Side-chain swaps in a minibinder against a Bacteroidales phosphoesterase

The target, a Bacteroidales phosphoesterase or one domain of it: MTRVALVSDTHGRIDDVFDKYLKECDLILHAGDYGDWSVIDKLSSFAPVKLVSGNIDSPFYRNEAPLVLRFNIEELSFLMMHIGGYPGKYSKNAKMELALQKPDVFVCGHSHILRIIYDNKLEMLTLNPGAMGFEGFHNVRSIICFDVDGKNISNMRTVTFPRNVL

The starting binder, 86 residues long: MKRKIELENEKGNKVTLELEDDGFVSLSSESPDPDEPLVIKIPADDNPKRPKLTFNGEGDVKLNVDIDKVAESLKKQGFKIIKEEQ

Co-folded model of the target and the binder:
């Protein structure tokens, strides 16, 4: 069983309000717009991090944070990319990647909107954890936590805090 | 189109369901006790590949669900409708 924390859009600054949940996971996924590598250094102190680059991120780290990342957690296949959209409105690049090889789970960020949507047509779970960071127009900061056991996803939780807390 | 349903249980937990213009349902929740996480099953979906969702804290989650079926399931989970808008 793998305990996963999914975060995104930290935009170079995070605090410690999510630390309790990050300490309990085995793997952290970051869906891009990390903003500054110091954020990744901090997240890595809790668990291994798999990440992609977002639209604000420097190409200097593109080997560590590619634009598109495909991986497995146990028996489930994942596709992660920063600008992906959602069912009925996938981005151009997401449509291309999904046509090449459909994952069990599609993960994206960018919109700063927490979304958990099962695409019944593709038989694919889509996740957007919203924004963990402070920059943007979102009212709440959020992450998604879930457990993977073989082919099963369970115990999916959203964790939120008000963004206007300085 | 405005569809908004507000619900509350005996512990004072509040859930707001709102049908968005894009056809998704925005679900937000509030708990008066931050140490007691609000647990909400996604009740209108028996698909075994769709995980159960537990809310912890405040925020919006967008779901591809039927707003009326979710409201009925929340009533079975101990919630009462306190306000409706169309």
């Amino acid at each position: 069983m793998t305990r996963v924390a999914l975060v995104s859009d930290t935009h170079g600054r995070i605090d410690d309000v999510f630390d309790k949940y990050l300490k309990e996971c085995d793997l952290i996924l970051h869906a891009g717009d990390y903003g500054d590598w110091s954020v990744i250094d901090k997240l890595s102190s809790f668990a291994p991090v798999k990440l992609v680059s977002g639209n604000i991120d420097s190409p200097f780290y593109r080997n560590e944070a590619p634009l598109v990342l495909r991986f497995n957690i146990e028996e489930l296949s994942f596709l992660m990319m920063h600008i992906g959209g959602y069912p009925g409105k996938y981005s151009k690049n997401a449509k291309m990647e999904l046509a090449l090889q459909k994952p069990d789970v599609f993960v994206c960020g960018h919109s700063h909107i927490l979304r958990i949507i099962y695409d019944n047509k593709l038989e694919m779970l889509t996740l957007n954890p919203g924004a963990m960071g402070f920059e943007g127009f979102h009212n709440v900061r959020s992450i998604i936590c879930f457990d993977v056991d073989g082919k099963n996803i369970s115990n999916m939780r959203t964790v939120t805090f008000p963004r206007n807390v300085l | 189109m405005k569809r908004k349903i507000e619900l509350e249980n005996e512990k004072g937990n509040k859930v707001t369901l709102e049908l968005e213009d894009d056809g998704f349902v925005s679900l937000s929740s509030e708990s008066p006790d931050p140490d007691e996480p609000l647990v909400i099953k996604i009740p209108a979906d028996d698909n075994p590949k769709r995980p159960k969702l537990t809310f912890n804290g405040e925020g919006d989650v967008k779901l591809n669900v039927d707003i009326d079926k979710v409201a009925e399931s929340l009533k079975k989970q101990g919630f009462k409708i306190i306000k409706e808008e169309q």

The site centered on two stretches of the target, I113 to Y118 and M156 to T160. The binder's fifth strand formed backbone hydrogen bonds with target M156, T158 and T160, and its sixth with target L114 and I116. All structures and binding changes here came from computation, not measurement. Each mutant carried one swap and was compared with the working design, the best one so far.

Compared with the starting binder, the F24L mutant showed no real change in predicted affinity. On the binder's third strand, phenylalanine had rested against target Y86 and I117, whereas leucine reached only I117. The Y86 contact seemed dispensable, and F24 stayed.

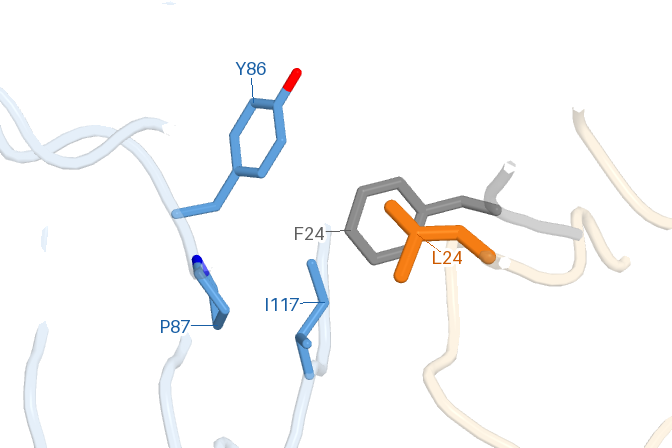
F24L beside target Y86, P87 and I117, with the old side chain gray, the new one orange and target residues blue. Each close-up shows one of several predicted models, with close polar atoms joined by dashes; some don't hold up in repeat predictions, and the text doesn't count them.

Predicted affinity improved after D60S, which entered the working design. The aspartate, on the sixth strand, had only grazed target L114 and V140, and serine just brushed L114. The backbone of binder N56 gained a hydrogen bond to target T160, so the benefit may have been indirect.

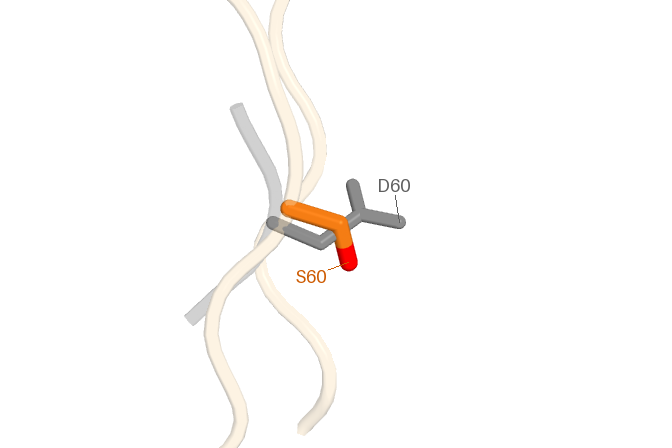
D60S, with no target residue near enough to be drawn.

Swapping K62 for isoleucine, K62I, raised predicted affinity and was kept. Both residues lay against target I113 and R115 and made the sixth strand's backbone hydrogen bonds to target L114 and I116. Lysine, however, had put a positive charge near that of R115. Isoleucine probably relieved the repulsion, and its branched shape also suits a strand.

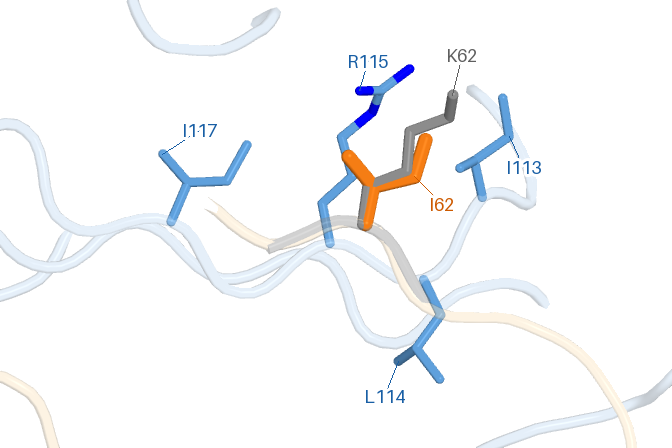
K62I with target I113, L114, R115 and I117.

The F55L mutant was predicted to bind better and became the working design. On the fifth strand, phenylalanine had made only glancing contact with target L114, T158 and T160, while leucine settled against T158. The smaller, more flexible side chain apparently fitted better, although binder L53 lost contact with target R157 and binder V61 with target I116.

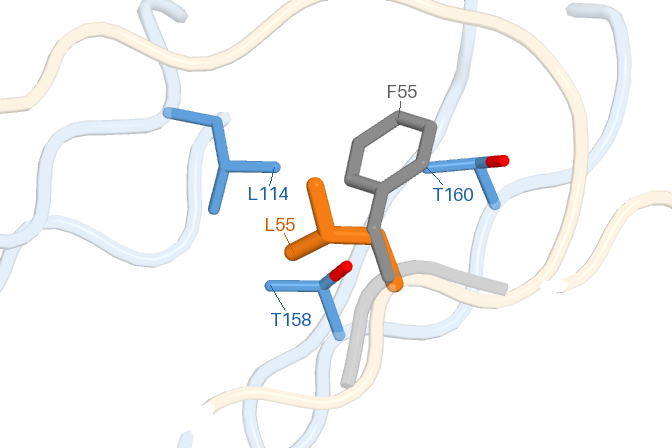
F55L with target L114, T158 and T160.

With I62K, computed affinity was lower than that of the working design, so isoleucine remained. The backbone hydrogen bonds and the packing against target R115 survived, but lysine again brought like charges together. Seeing the effect in both directions strengthened the case for repulsion.

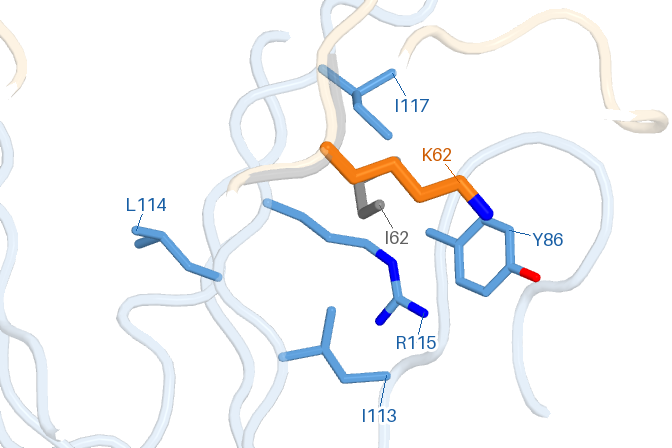
I62K with target Y86, I113, L114, R115 and I117.

The model judged N64W a badly impaired binder, and it was dropped. In the loop after the sixth strand, asparagine had touched target I117 and hydrogen-bonded to the backbone of target Y118. Tryptophan spread over I116, I117 and Y118 but gave up that bond, and binder L63 lost contact with target I116. A new hydrogen bond from binder R50 to target N120 did not compensate. A small polar group seemed more useful here than a broad ring.

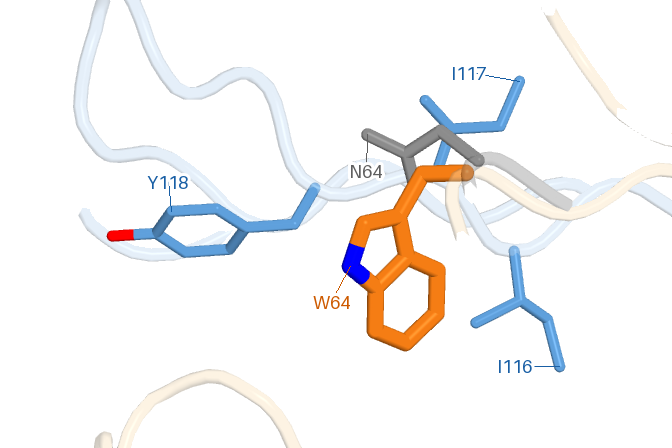
N64W with target I116, I117 and Y118.

Relative to the working design, V61Y showed a large loss of predicted affinity and was set aside. Valine, on the sixth strand, had packed against target L114. Tyrosine also reached target T158, but binder L63 came away from target I116. The ring may have been too bulky for the strand to lie flush.

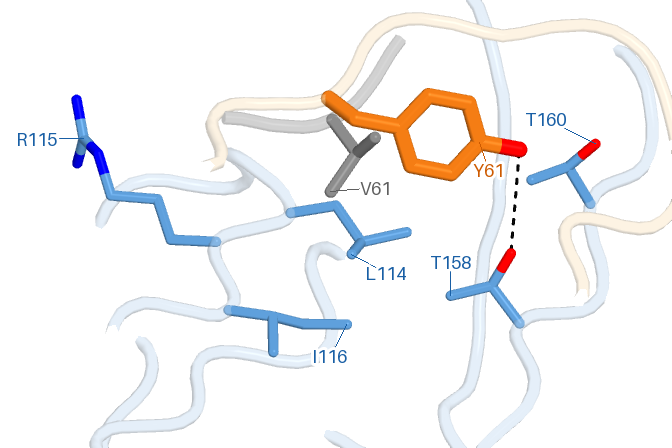
V61Y with target L114, R115, I116, T158 and T160.

Predicted affinity fell sharply after L53E, which was also discarded. Leucine, on the fifth strand, had nestled against target I116 and M156. Glutamate touched the same pair, but burying a charge among nonpolar side chains is costly, which probably explained the loss. The binder shifted, losing the L55 contact and an N56 hydrogen bond with target T158, along with the L63 contact with target I116.

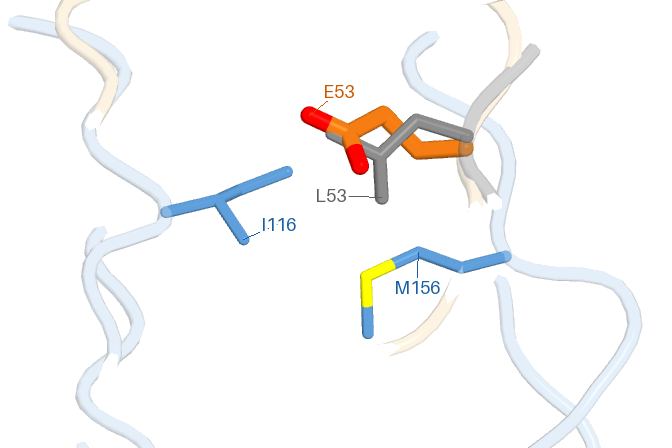
L53E with target I116 and M156.

At the same position, L53F greatly lowered predicted affinity, so leucine stayed. Phenylalanine kept the contacts with target I116 and M156 and extended to target T158, which binder L55 then no longer touched. Being nonpolar was evidently not enough, and the ring may have crowded its neighbor out.

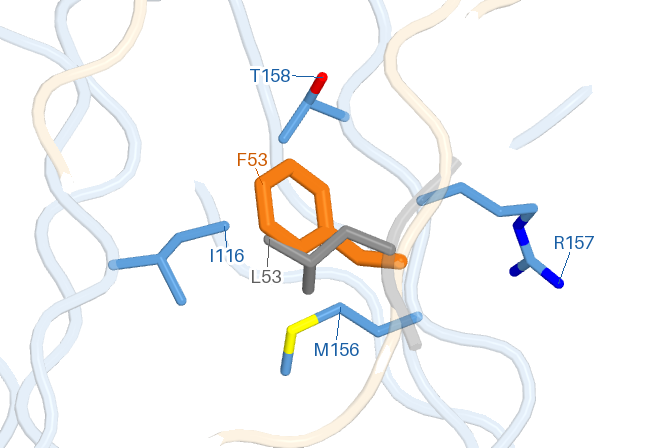
L53F with target I116, M156, R157 and T158.

The P48L mutant was expected to bind about as well as the working design and was not adopted. This loop proline had only skimmed target Y118 and N120, and leucine made no lasting contact. Binder R50 picked up a contact with target I116, to no apparent benefit.

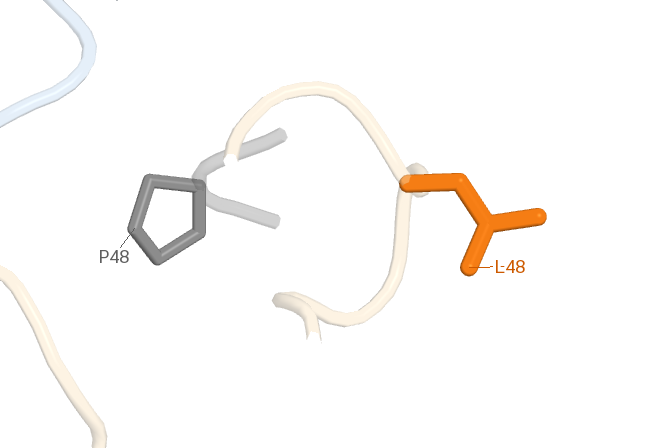
P48L, with the old binder laid onto the new pose and no target residue near enough to be drawn.

For P51I, computed affinity was far lower, and proline was retained. In the loop before the fifth strand, proline had leaned on target M156, while isoleucine met target I116 instead. Binder K49 lost contact with target Y118, and target T158 lost both its packing with binder L55 and a hydrogen bond from binder N56. Proline restricts the backbone, so it may have held the loop in a shape that seated the strand.

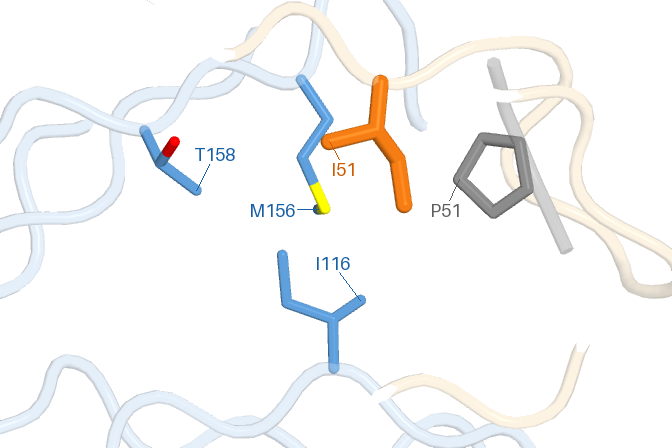
P51I near target I116, M156 and T158, with the old binder laid onto the new pose.

The model rated L63V a roughly equivalent binder, and the working design stood. Leucine and valine both packed against target I116 from the sixth strand, suggesting that a shorter aliphatic side chain was enough.

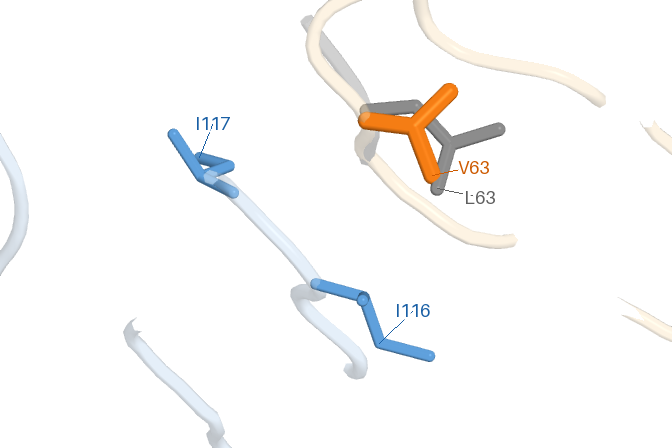
L63V with target I116 and I117.

Against the working design, V61I showed little change in predicted affinity and was not carried forward. Isoleucine kept valine's contact with target L114 and added one with target I116. The position seemed to have room for one more carbon, though not for the tyrosine ring.

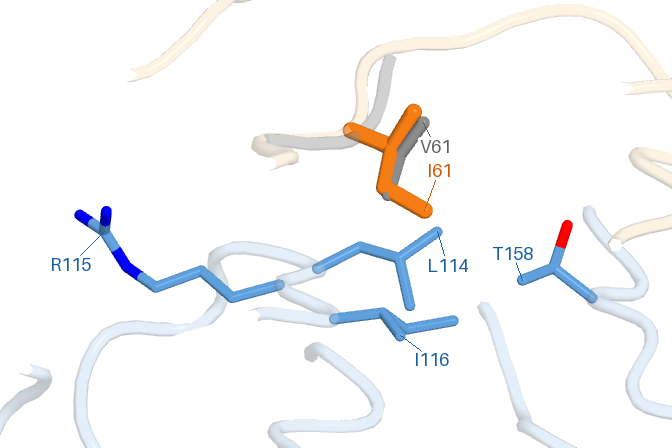
V61I with target L114, R115, I116 and T158.

Predicted affinity was essentially unchanged after D22F, so aspartate stayed. It had scarcely reached target Y86 from its loop, whereas phenylalanine lay against target Y86, G88 and K89. The contacts did not explain why this extra packing brought no gain.

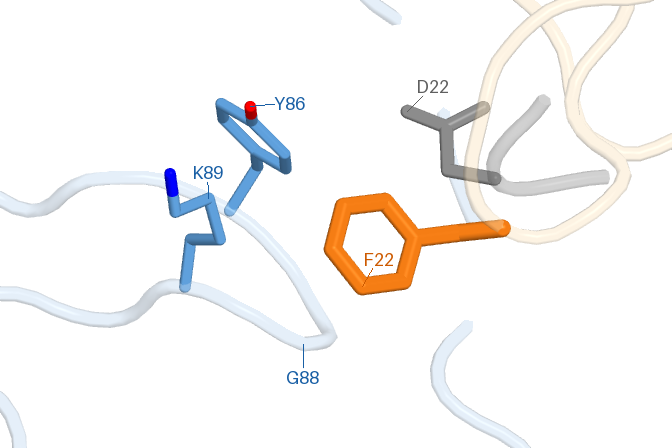
D22F with target Y86, G88 and K89.

The swap L53I left predicted affinity about where it was, and leucine was kept. Isoleucine met the same target residues, I116 and M156. Taken with glutamate and phenylalanine, it suggested that this position needed a nonpolar side chain of about leucine's size.

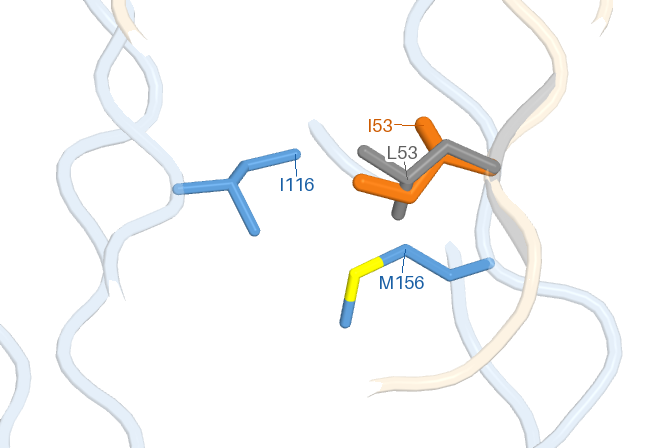
L53I with target I116 and M156.

The best design overall combined F55L, D60S and K62I. Its interface was modelled with confidence, and it was predicted to bind far better than the starting binder.

Its sequence: MKRKIELENEKGNKVTLELEDDGFVSLSSESPDPDEPLVIKIPADDNPKRPKLTLNGEGSVILNVDIDKVAESLKKQGFKIIKEEQ

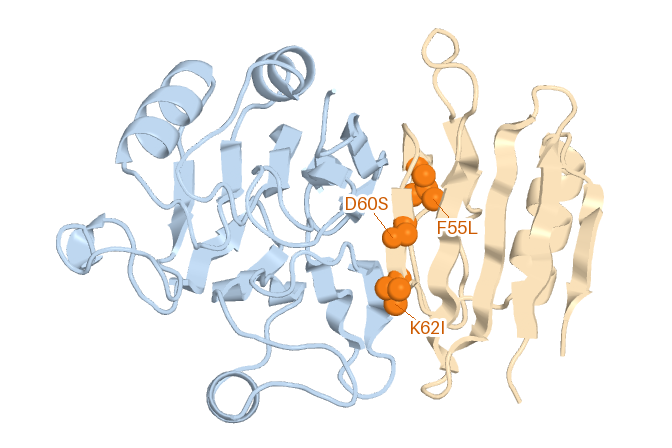
The final complex, with the target pale blue, the binder pale orange and the side chains that differ from the start as orange spheres.

The predictions favored a binder held by two strands, with the backbone of residues 54, 56 and 58 bonded to target M156, T158 and T160, and that of residue 62 to target L114 and I116. Around this frame they favored modest aliphatic side chains on the binder: leucine or isoleucine at 53 against target I116 and M156, leucine at 55 against target T158, valine or isoleucine at 61 against target L114, and leucine or valine at 63 against target I116. They also preferred proline at 51, serine over aspartate at 60, uncharged isoleucine at 62 beside target R115, and asparagine at 64 to bond with the backbone of target Y118. Binder positions 22, 24 and 48 were indifferent to the swaps tried.

The predictions argued against aromatic rings at binder positions 53, 55, 61 and 64, a negative charge at 53, a positive charge near target R115, and isoleucine in place of the proline at 51. Touching more of the target was no guarantee of better modelled binding, since a bulky side chain often gained its contacts while a neighbor lost one.